Side-chain substitutions in a minibinder for a Saitozyma ABM domain-containing protein

The target was an ABM domain-containing protein from Saitozyma, possibly a single domain of it.

Target sequence: MPSGFIVFASMRARPGRVRDIIDLLKSVVAASRSEKGTIQYQLAEGIDDPDEIRLWEEYASEEAFLSHKDSQYFQAFADSMGELIVAGSWRSEKYSLVEKI

Starting minibinder: DKELKKELKSLKKTLKFSKMFLKNDISLLKKAKKKGDSNNKEVIEGLKLGISALKRIIKSVKKEIKEVEKKIKKEEKKSH

The predicted pose of the binder on its target:
Amino acid sequence: MPSGFIVFASMRARPGRVRDIIDLLKSVVAASRSEKGTIQYQLAEGIDDPDEIRLWEEYASEEAFLSHKDSQYFQAFADSMGELIVAGSWRSEKYSLVEKI
Amino acid sequence: DKELKKELKSLKKTLKFSKMFLKNDISLLKKAKKKGDSNNKEVIEGLKLGISALKRIIKSVKKEIKEVEKKIKKEEKKSH
């Protein structure tokens, strides 16, 4: 029985834009912390390729994800901020949490 | 050409979105500061980082728009 909903998002920063993207994403996460329905955000950049950015989002359920504006915010970010990320590099994958270990 | 005009459209979209984000983050920062809640410290820090980033983005994108517009003008002159 799934008990959580996971979104794994990734993108590649255009040259010279990684700090801008990271700082912007930190503000989005900061704004989201006061809103109910999100459990966790984790933000990382690649060790071997620092322009590769990963975002892990955890929600209580798919319903929480669908009703939470932050999921639409990250999608709108990728679609609207074309001069920050490499075209076509935005990916978002959804998972059901099988078990917390 | 078609590629320059596509780039200009993308730059203008980024500028519009960045200005909207900036306005929103400034408003949220004001609210966070008024509450005076000690657990808002990380929220305030994150919002300040985003505001600084958005100002850098807006400045650089405005410059890029001017440069692309200049290139489009030059290409149109060569066509005539």
């Amino acid at each position: 029985m799934p008990s959580g909903f996971i979104v794994f998002a990734s993108m590649r920063a255009r040259p010279g834009r990684v700090r801008d993207i990271i700082d912007l994403l930190k503000s989005v996460v900061a704004a989201s912390r006061s809103e109910k329905g999100t459990i966790q955000y984790q933000l990382a950049e690649g060790i071997d390729d620092p322009d590769e950015i990963r975002l892990w989002e955890e929600y209580a359920s798919e319903e929480a994800f669908l009703s939470h504006k932050d999921s639409q915010y990250f999608q709108a970010f990728a679609d609207s901020m074309g001069e920050l990320i490499v075209a076509g590099s935005w990916r978002s994958e959804k998972y059901s949490l099988v078990e917390k270990i | 050409d078609k590629e320059l005009k596509k780039e200009l459209k993308s730059l203008k979209k980024t500028l519009k979105f960045s200005k909207m984000f900036l306005k929103n983050d400034i408003s949220l920062l004001k609210k966070a500061k008024k509450k005076g809640d000690s657990n808002n410290k990380e929220v305030i820090e994150g919002l300040k980082l985003g505001i600084s980033a958005l100002k850098r983005i807006i400045k650089s994108v405005k410059k890029e728009i001017k440069e692309v517009e200049k290139k489009i003008k030059k290409e149109e002159k060569k066509s005539h």

Binding was never measured, and every structure and outcome described here is a computed prediction.

The first mutant combined F17I and L49K. In the starting binder, which served as the parent sequence, F17 on the first helix rested against target S80, and L49 on the second against target D23. On evaluation, the prediction was for much weaker binding. I17 lay against target A76 and D79, while K49 kept the D23 contact and also reached target K26. Placing one lysine beside another may have been unfavorable, although neither substitution could be blamed alone.

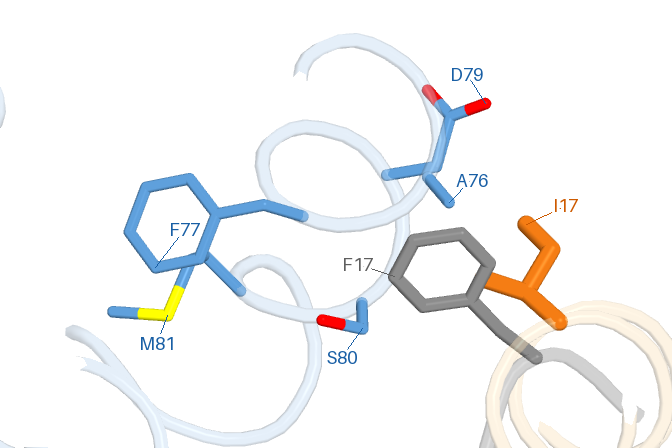
F17I near target A76, F77, D79 and S80, with the old side chain in gray, the new one in orange and target residues in blue. These views use one predicted model apiece and draw its polar contacts as dashes; only those that persist from model to model count as bonds in the text.

D25F replaced an aspartate on the first helix that hydrogen-bonded to target S27. According to the model, binding was severely compromised. The mutant could not be placed reliably on the target, so its contacts were unknown. A phenyl ring cannot take over the aspartate's hydrogen bond, and its bulk may also have been hard to accommodate.

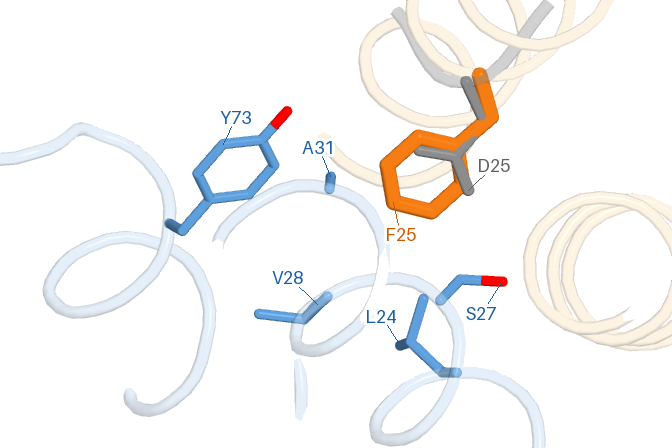
D25F with target L24, S27, V28, A31 and Y73.

A53L and L54A exchanged two neighbors on the second helix, where the alanine had touched target D20 and the leucine target L24. Predicted binding under this exchange was greatly impaired, and no dependable arrangement of the complex emerged. The binder's composition was unchanged, which suggested that the placement of bulk mattered. Crowding at position 53, a cavity at 54, or both could have been responsible.

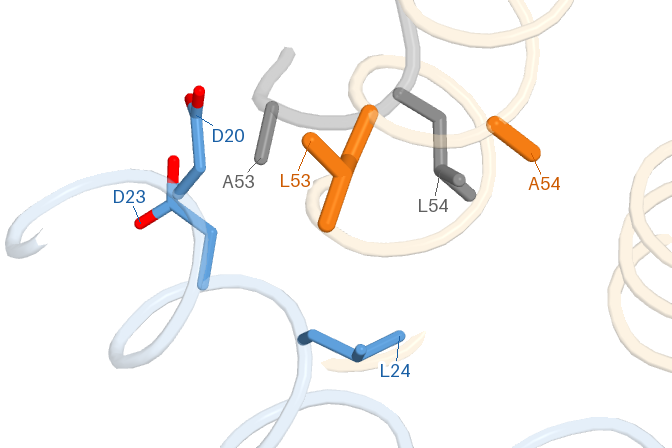
A53L and L54A with target D20, D23 and L24.

A53S altered only the alanine facing target D20. With this substitution, recognition of the target was expected to deteriorate sharply. S53 hydrogen-bonded to the backbone of D20 and touched both D20 and target D23, so the new contacts gave no obvious reason for the loss. Serine favors a helix less than alanine does, and a partly buried hydroxyl may not repay the cost of shedding its water.

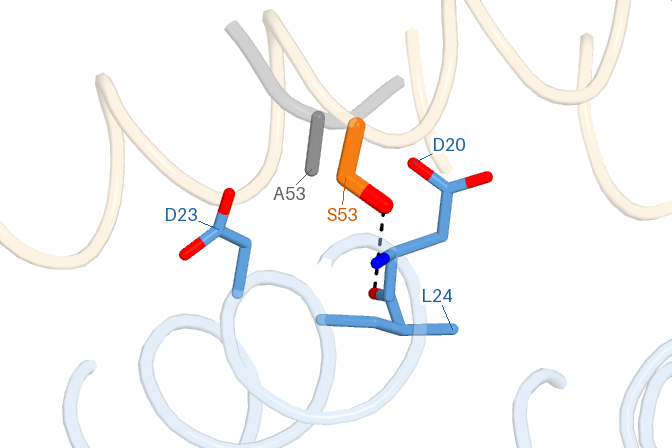
A53S beside target D20, D23 and L24.

E42W removed a glutamate on the second helix that formed a salt bridge with target R33. The mutant was judged a probable, much poorer binder. W42 only grazed target A30, so a charge pair had apparently been given up for a large ring that found almost nothing to cover.

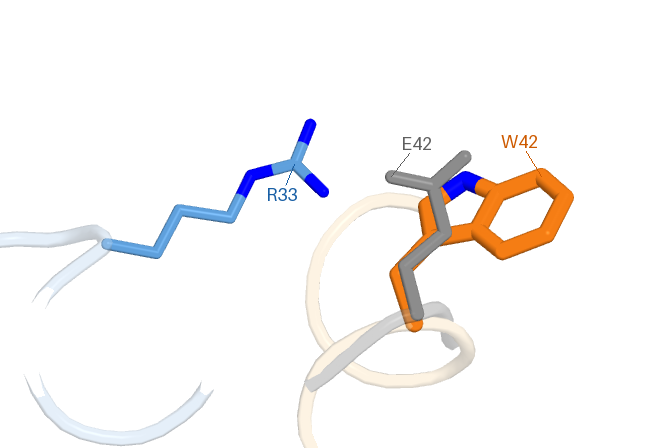
E42W and target R33.

S10H and V61D were introduced together. On the first helix, S10 had hydrogen-bonded to target E83, and on the second, V61 had made only marginal contact with target R17. The computed verdict was a large reduction in binding. H10 kept the bond to E83, and D61 lay at the fringe of that same acidic residue. The binder shifted, with its S18, M20 and N24 gaining contacts to target S80, Q72 and Y73, respectively, while its L11 left E83 and its S60 lost a hydrogen bond to R17. A carboxylate near E83 may have contributed, but the two effects could not be separated.

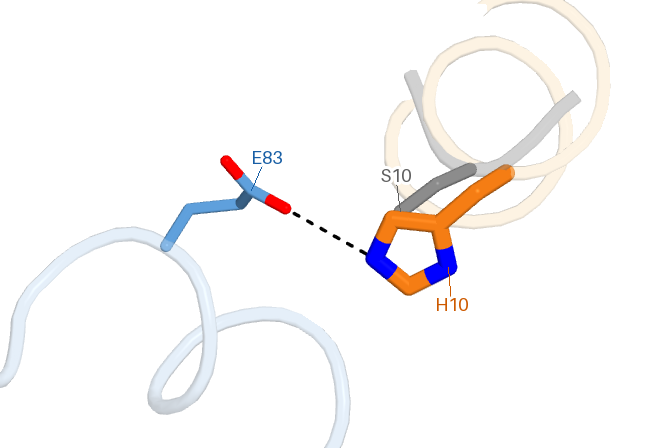
S10H near target E83, with the old binder superimposed on the new pose.

D25N turned the aspartate bonded to target S27 into its amide. In the calculation, this appeared to be about neutral for binding, and the parent sequence was kept. N25 preserved the bond to S27 and also touched and hydrogen-bonded to target Y73. Taken with D25F, this suggested that the position needed a compact polar group but not a negative charge.

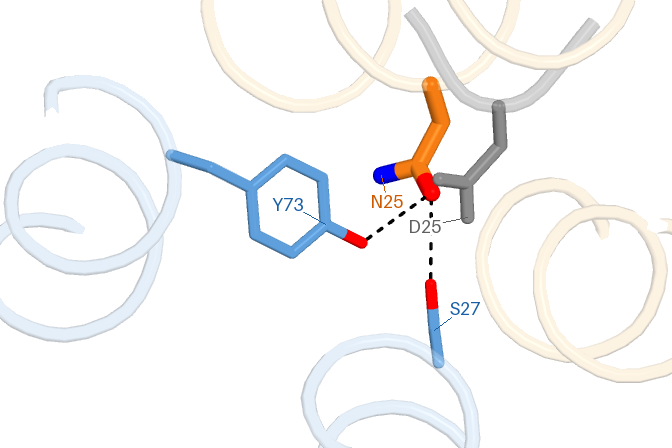
D25N with target S27 and Y73.

V43F enlarged a valine on the second helix that sat against target A30. Modelled binding to the target was heavily impaired, and the mutant settled into no trustworthy pose. An alanine on a helix offers a shallow surface that permits close approach, and the ring may have held the two proteins apart.

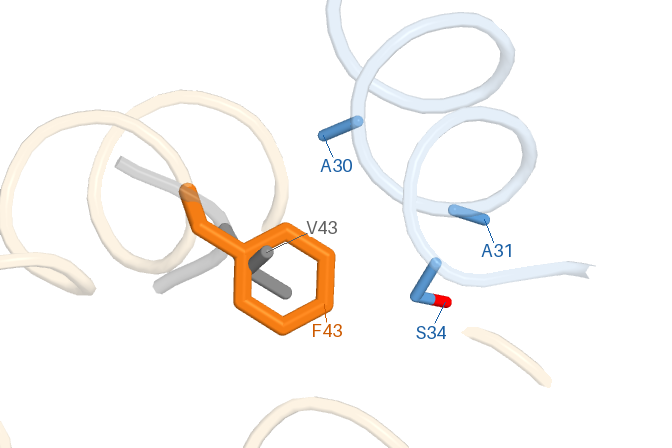
V43F facing target A30, A31 and S34.

I57L changed an isoleucine on the second helix that contacted target D20 and L84. Once it was made, predicted recognition fell steeply. The position of the binder became uncertain, leaving no contacts to explain the result. Because the two residues are isomers of similar hydrophobicity, shape was the likely cause: isoleucine branches at the beta carbon, and leucine one atom farther out.

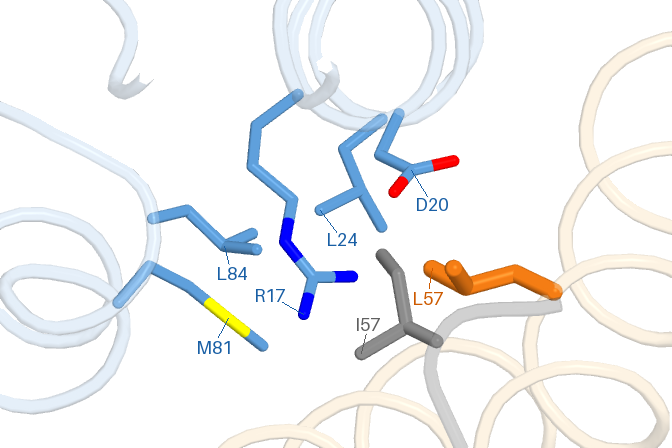
I57L among target R17, D20, L24, M81 and L84.

R56N replaced an arginine on the second helix that formed salt bridges with target D20 and D23. This mutant was classed as likely to bind far less well, and it yielded no credible complex. The two aspartates lie about a helical turn apart, within the span of a long, positively charged side chain. Asparagine presumably lacked both the reach and the charge.

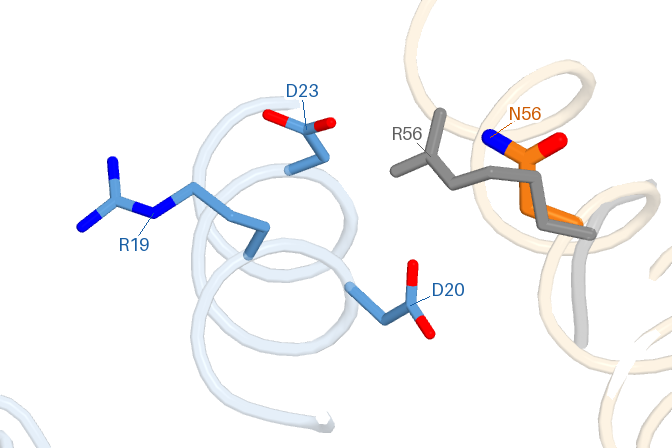
R56N with target R19, D20 and D23.

F17E and E42V together altered the ring lying against target S80 and the glutamate paired with target R33. The assessment was a major loss of predicted binding, with no well-defined pose. V42 could not form the salt bridge, echoing E42W, and E17 may have brought a negative charge too near target D79. Either could have accounted for the result.

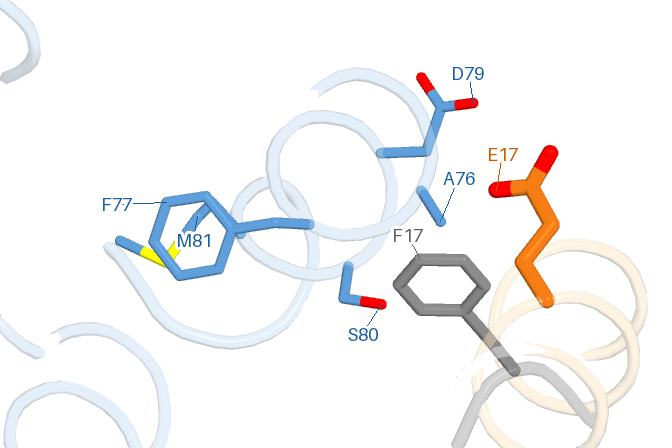
F17E near target A76, F77, D79 and S80.

L47I and L49M were both on the second helix, where L47 had brushed target S27 and A30 and L49 had rested on target D23. By the model's account, the pair weakened binding. I47 retained only a faint contact with S27, M49 lay against target K26 instead of D23, and binder A53 picked up a contact with D23. These modest rearrangements did not clearly explain the decline or assign it to one substitution.

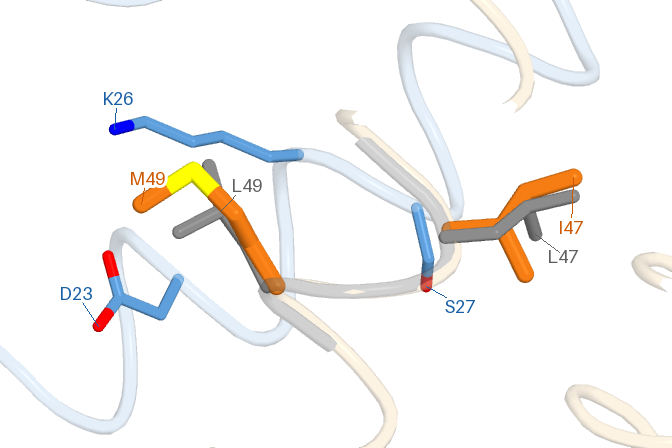
L49M and L47I with target D23, K26 and S27.

T14V exchanged a hydroxyl for a methyl group on the first helix. The threonine had hydrogen-bonded to the backbone of target S80 and G82 and touched target E83. Binding under this substitution was predicted to be impaired. V14 made contact with S80 and E83, but the hydrogen bonds were gone. As the two side chains are nearly the same shape, the hydroxyl probably mattered, satisfying backbone groups exposed at the end of a target helix.

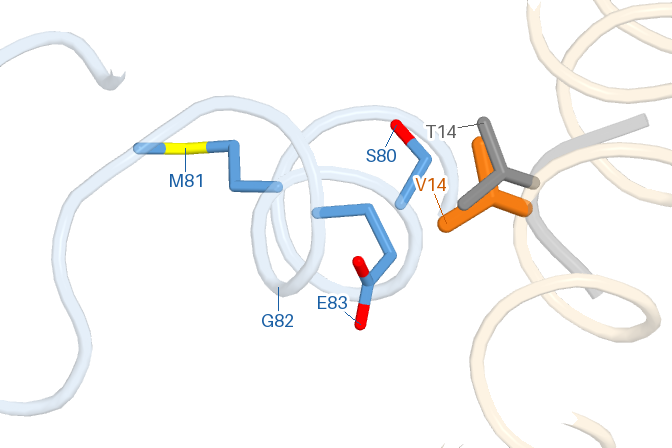
T14V alongside target S80, M81, G82 and E83.

E64W replaced a glutamate on the second helix that formed a salt bridge with target R17 but also lay close to the like-charged target E83. Recognition was expected to suffer greatly from the change. W64 leaned on E83, the salt bridge disappeared, and binder A53 lost contact with target D20. The attraction to R17 seemed to have been worth more than relief from the repulsion, though the ring's bulk may have added to the cost.

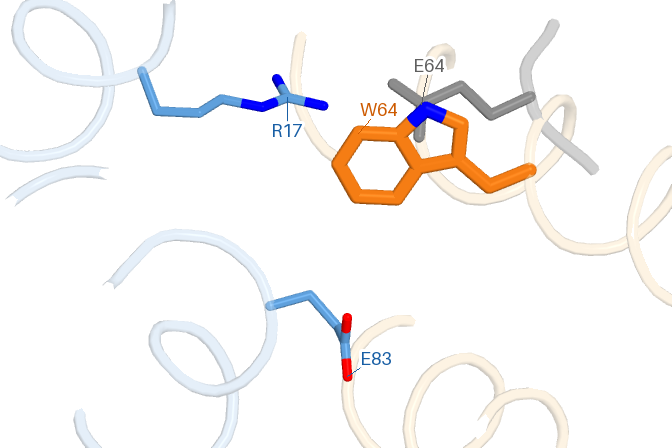
E64W with target R17 and E83.

F17G and G46A removed a side chain from the first helix and added a methyl group to the second. F17 had rested against target S80, while G46 had only skimmed target D23, K26, S27 and A30. The mutant was rated a probable better binder and became the new parent sequence. G17 made little contact, lying lightly over target A76, D79 and S80, and A46 met K26. Binder S10, T14 and M20 gained packing against target E83, S80 and A76, respectively. Removing the ring may have let the first helix settle more closely, and alanine may have steadied the second, but neither substitution was tested alone.

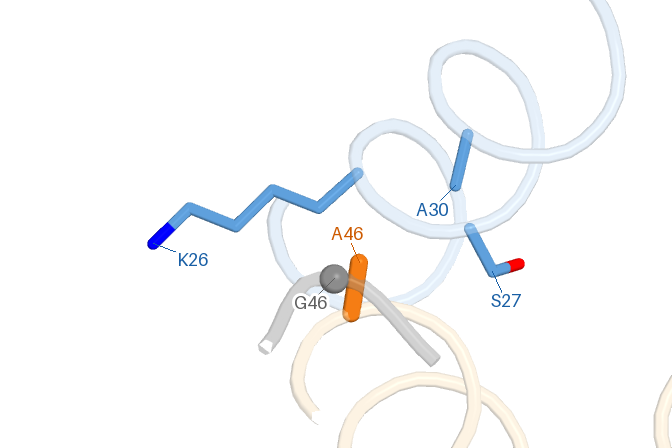
G46A facing target K26, S27 and A30.

G17Y and D25Q were made in this new parent sequence, in which G17 lay near target A76, D79 and S80, and D25 hydrogen-bonded to both S27 and Y73 of the target. The resulting prediction was a marked drop in binding. Y17 touched D79, and Q25 kept only the bond to S27. Binder M20 and F21 lost their respective contacts with A76 and Y73, although binder A53 gained one with target L24. One or both of the larger side chains had probably displaced the first helix.

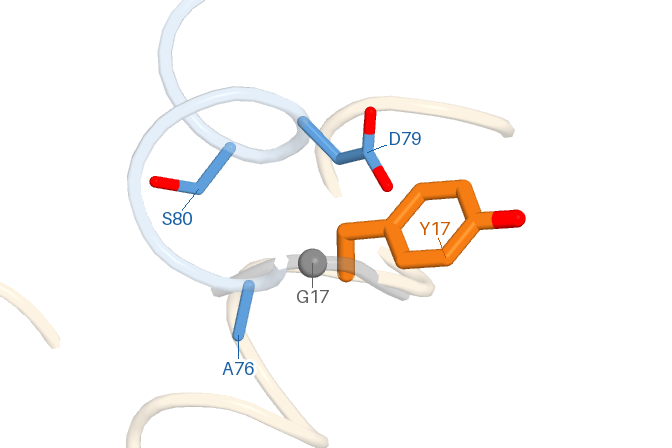
G17Y near target A76, D79 and S80.

L49I rearranged the branching of the leucine that lay on target D23. The calculation indicated essentially no effect on binding, and the substitution was not carried forward. I49 touched both D23 and target K26, and binder A53 also reached D23. Position 49 thus appeared more forgiving than position 57, where the same two isomers had not been interchangeable.

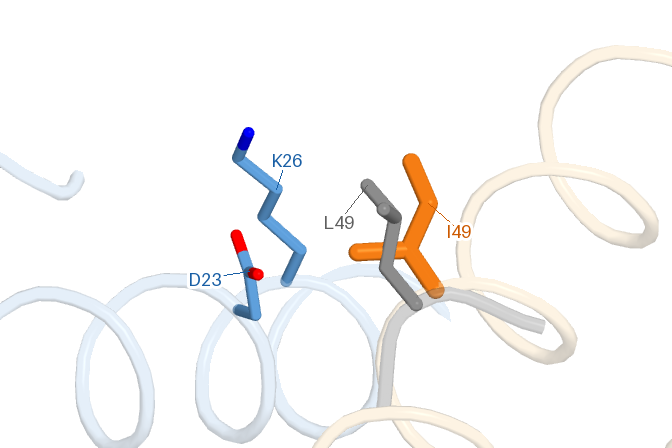
L49I with target D23 and K26.

G17F and E64Y restored the original ring in place of the glycine near target A76, D79 and S80, and replaced the glutamate paired with target R17. Computed binding under the two substitutions was impaired. F17 made broad contact with target Y73, A76, F77 and S80, but Y64 scarcely reached R17. Binder T14 shifted its backbone hydrogen bonding from target E83 to S80, and binder S10 no longer packed against E83. The missing salt bridge was a plausible cause, as with E64W, so the result did not establish that phenylalanine at 17 was itself harmful.

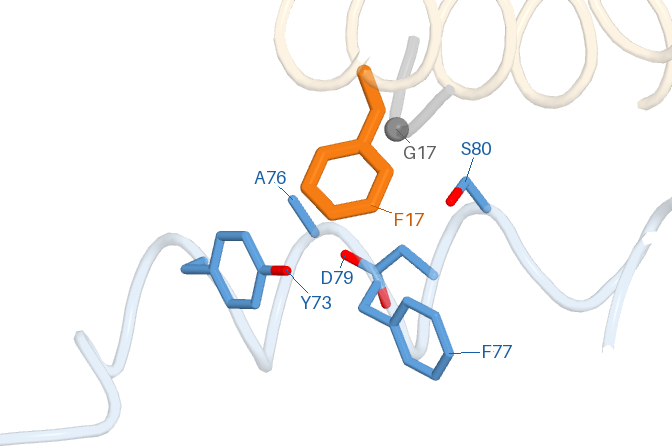
G17F among target Y73, A76, F77, D79 and S80.

F21L reduced a ring on the first helix that, in the parent sequence, contacted target L24, V28, Y73, A76 and F77. With this substitution, recognition of the target was predicted to improve, and it was retained. L21 kept its hold on L24, Y73, A76 and F77 but did not reach V28, and binder L28 lost contact with Y73. The gain therefore did not come from added contacts. A smaller, more adaptable hydrophobic side chain may simply have fitted between the target's helices with less strain.

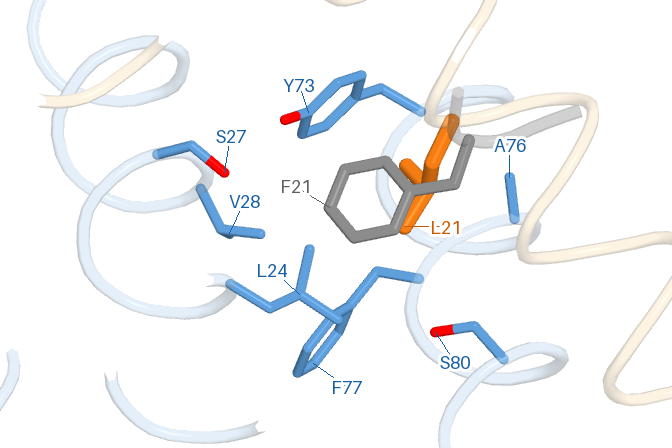
F21L with target L24, S27, V28, Y73, A76, F77 and S80.

The best design overall carried F17G, F21L and G46A. It was predicted to bind far better than the starting minibinder, and its interface was modelled with confidence.

Final sequence: DKELKKELKSLKKTLKGSKMLLKNDISLLKKAKKKGDSNNKEVIEALKLGISALKRIIKSVKKEIKEVEKKIKKEEKKSH

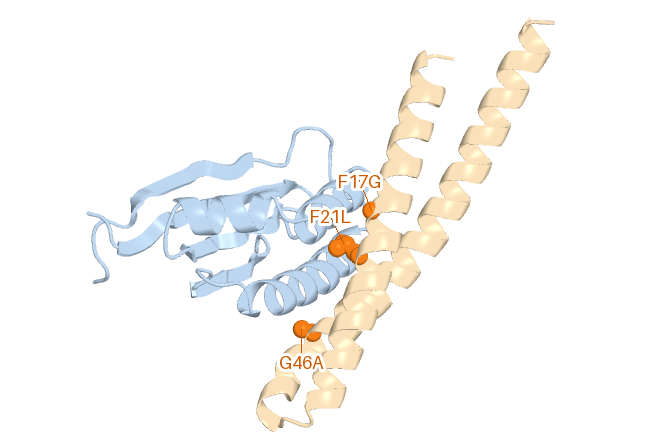
The whole final complex, with the target in pale blue, the binder in pale orange and the side chains that differ from the start as orange spheres.

For this target, the predictions favored closely fitted hydrophobic side chains of moderate size, flanked by specific polar partners. The hydrophobic part of the interface rested on binder L21 against target L24, Y73, A76 and F77, binder L54 against target L24, and binder I57 against target D20 and L84. Leucine was preferred to phenylalanine at binder position 21, and isoleucine to leucine at 57, while either isomer served at 49. Small residues suited the close approaches, with alanine at 53 and valine at 43. Glycine at 17 and alanine at 46 were supported only as a pair.

On the polar side, the predictions favored binder R56 opposite target D20 and D23, and binder E64 opposite target R17, despite the nearby E83. Binder E42 also seemed worth keeping, although its salt bridge to target R33 was not among the final design's contacts. Position 14 called for a hydroxyl able to bond to the target backbone around S80 to E83, and position 25 for a short hydrogen-bonding residue, aspartate or asparagine, facing target S27 and Y73. The changes to avoid were aromatic rings at binder positions 25, 42, 43 and 64, serine at 53, and any loss of these salt bridges or hydrogen bonds. Additional contacts alone were a poor guide to predicted binding.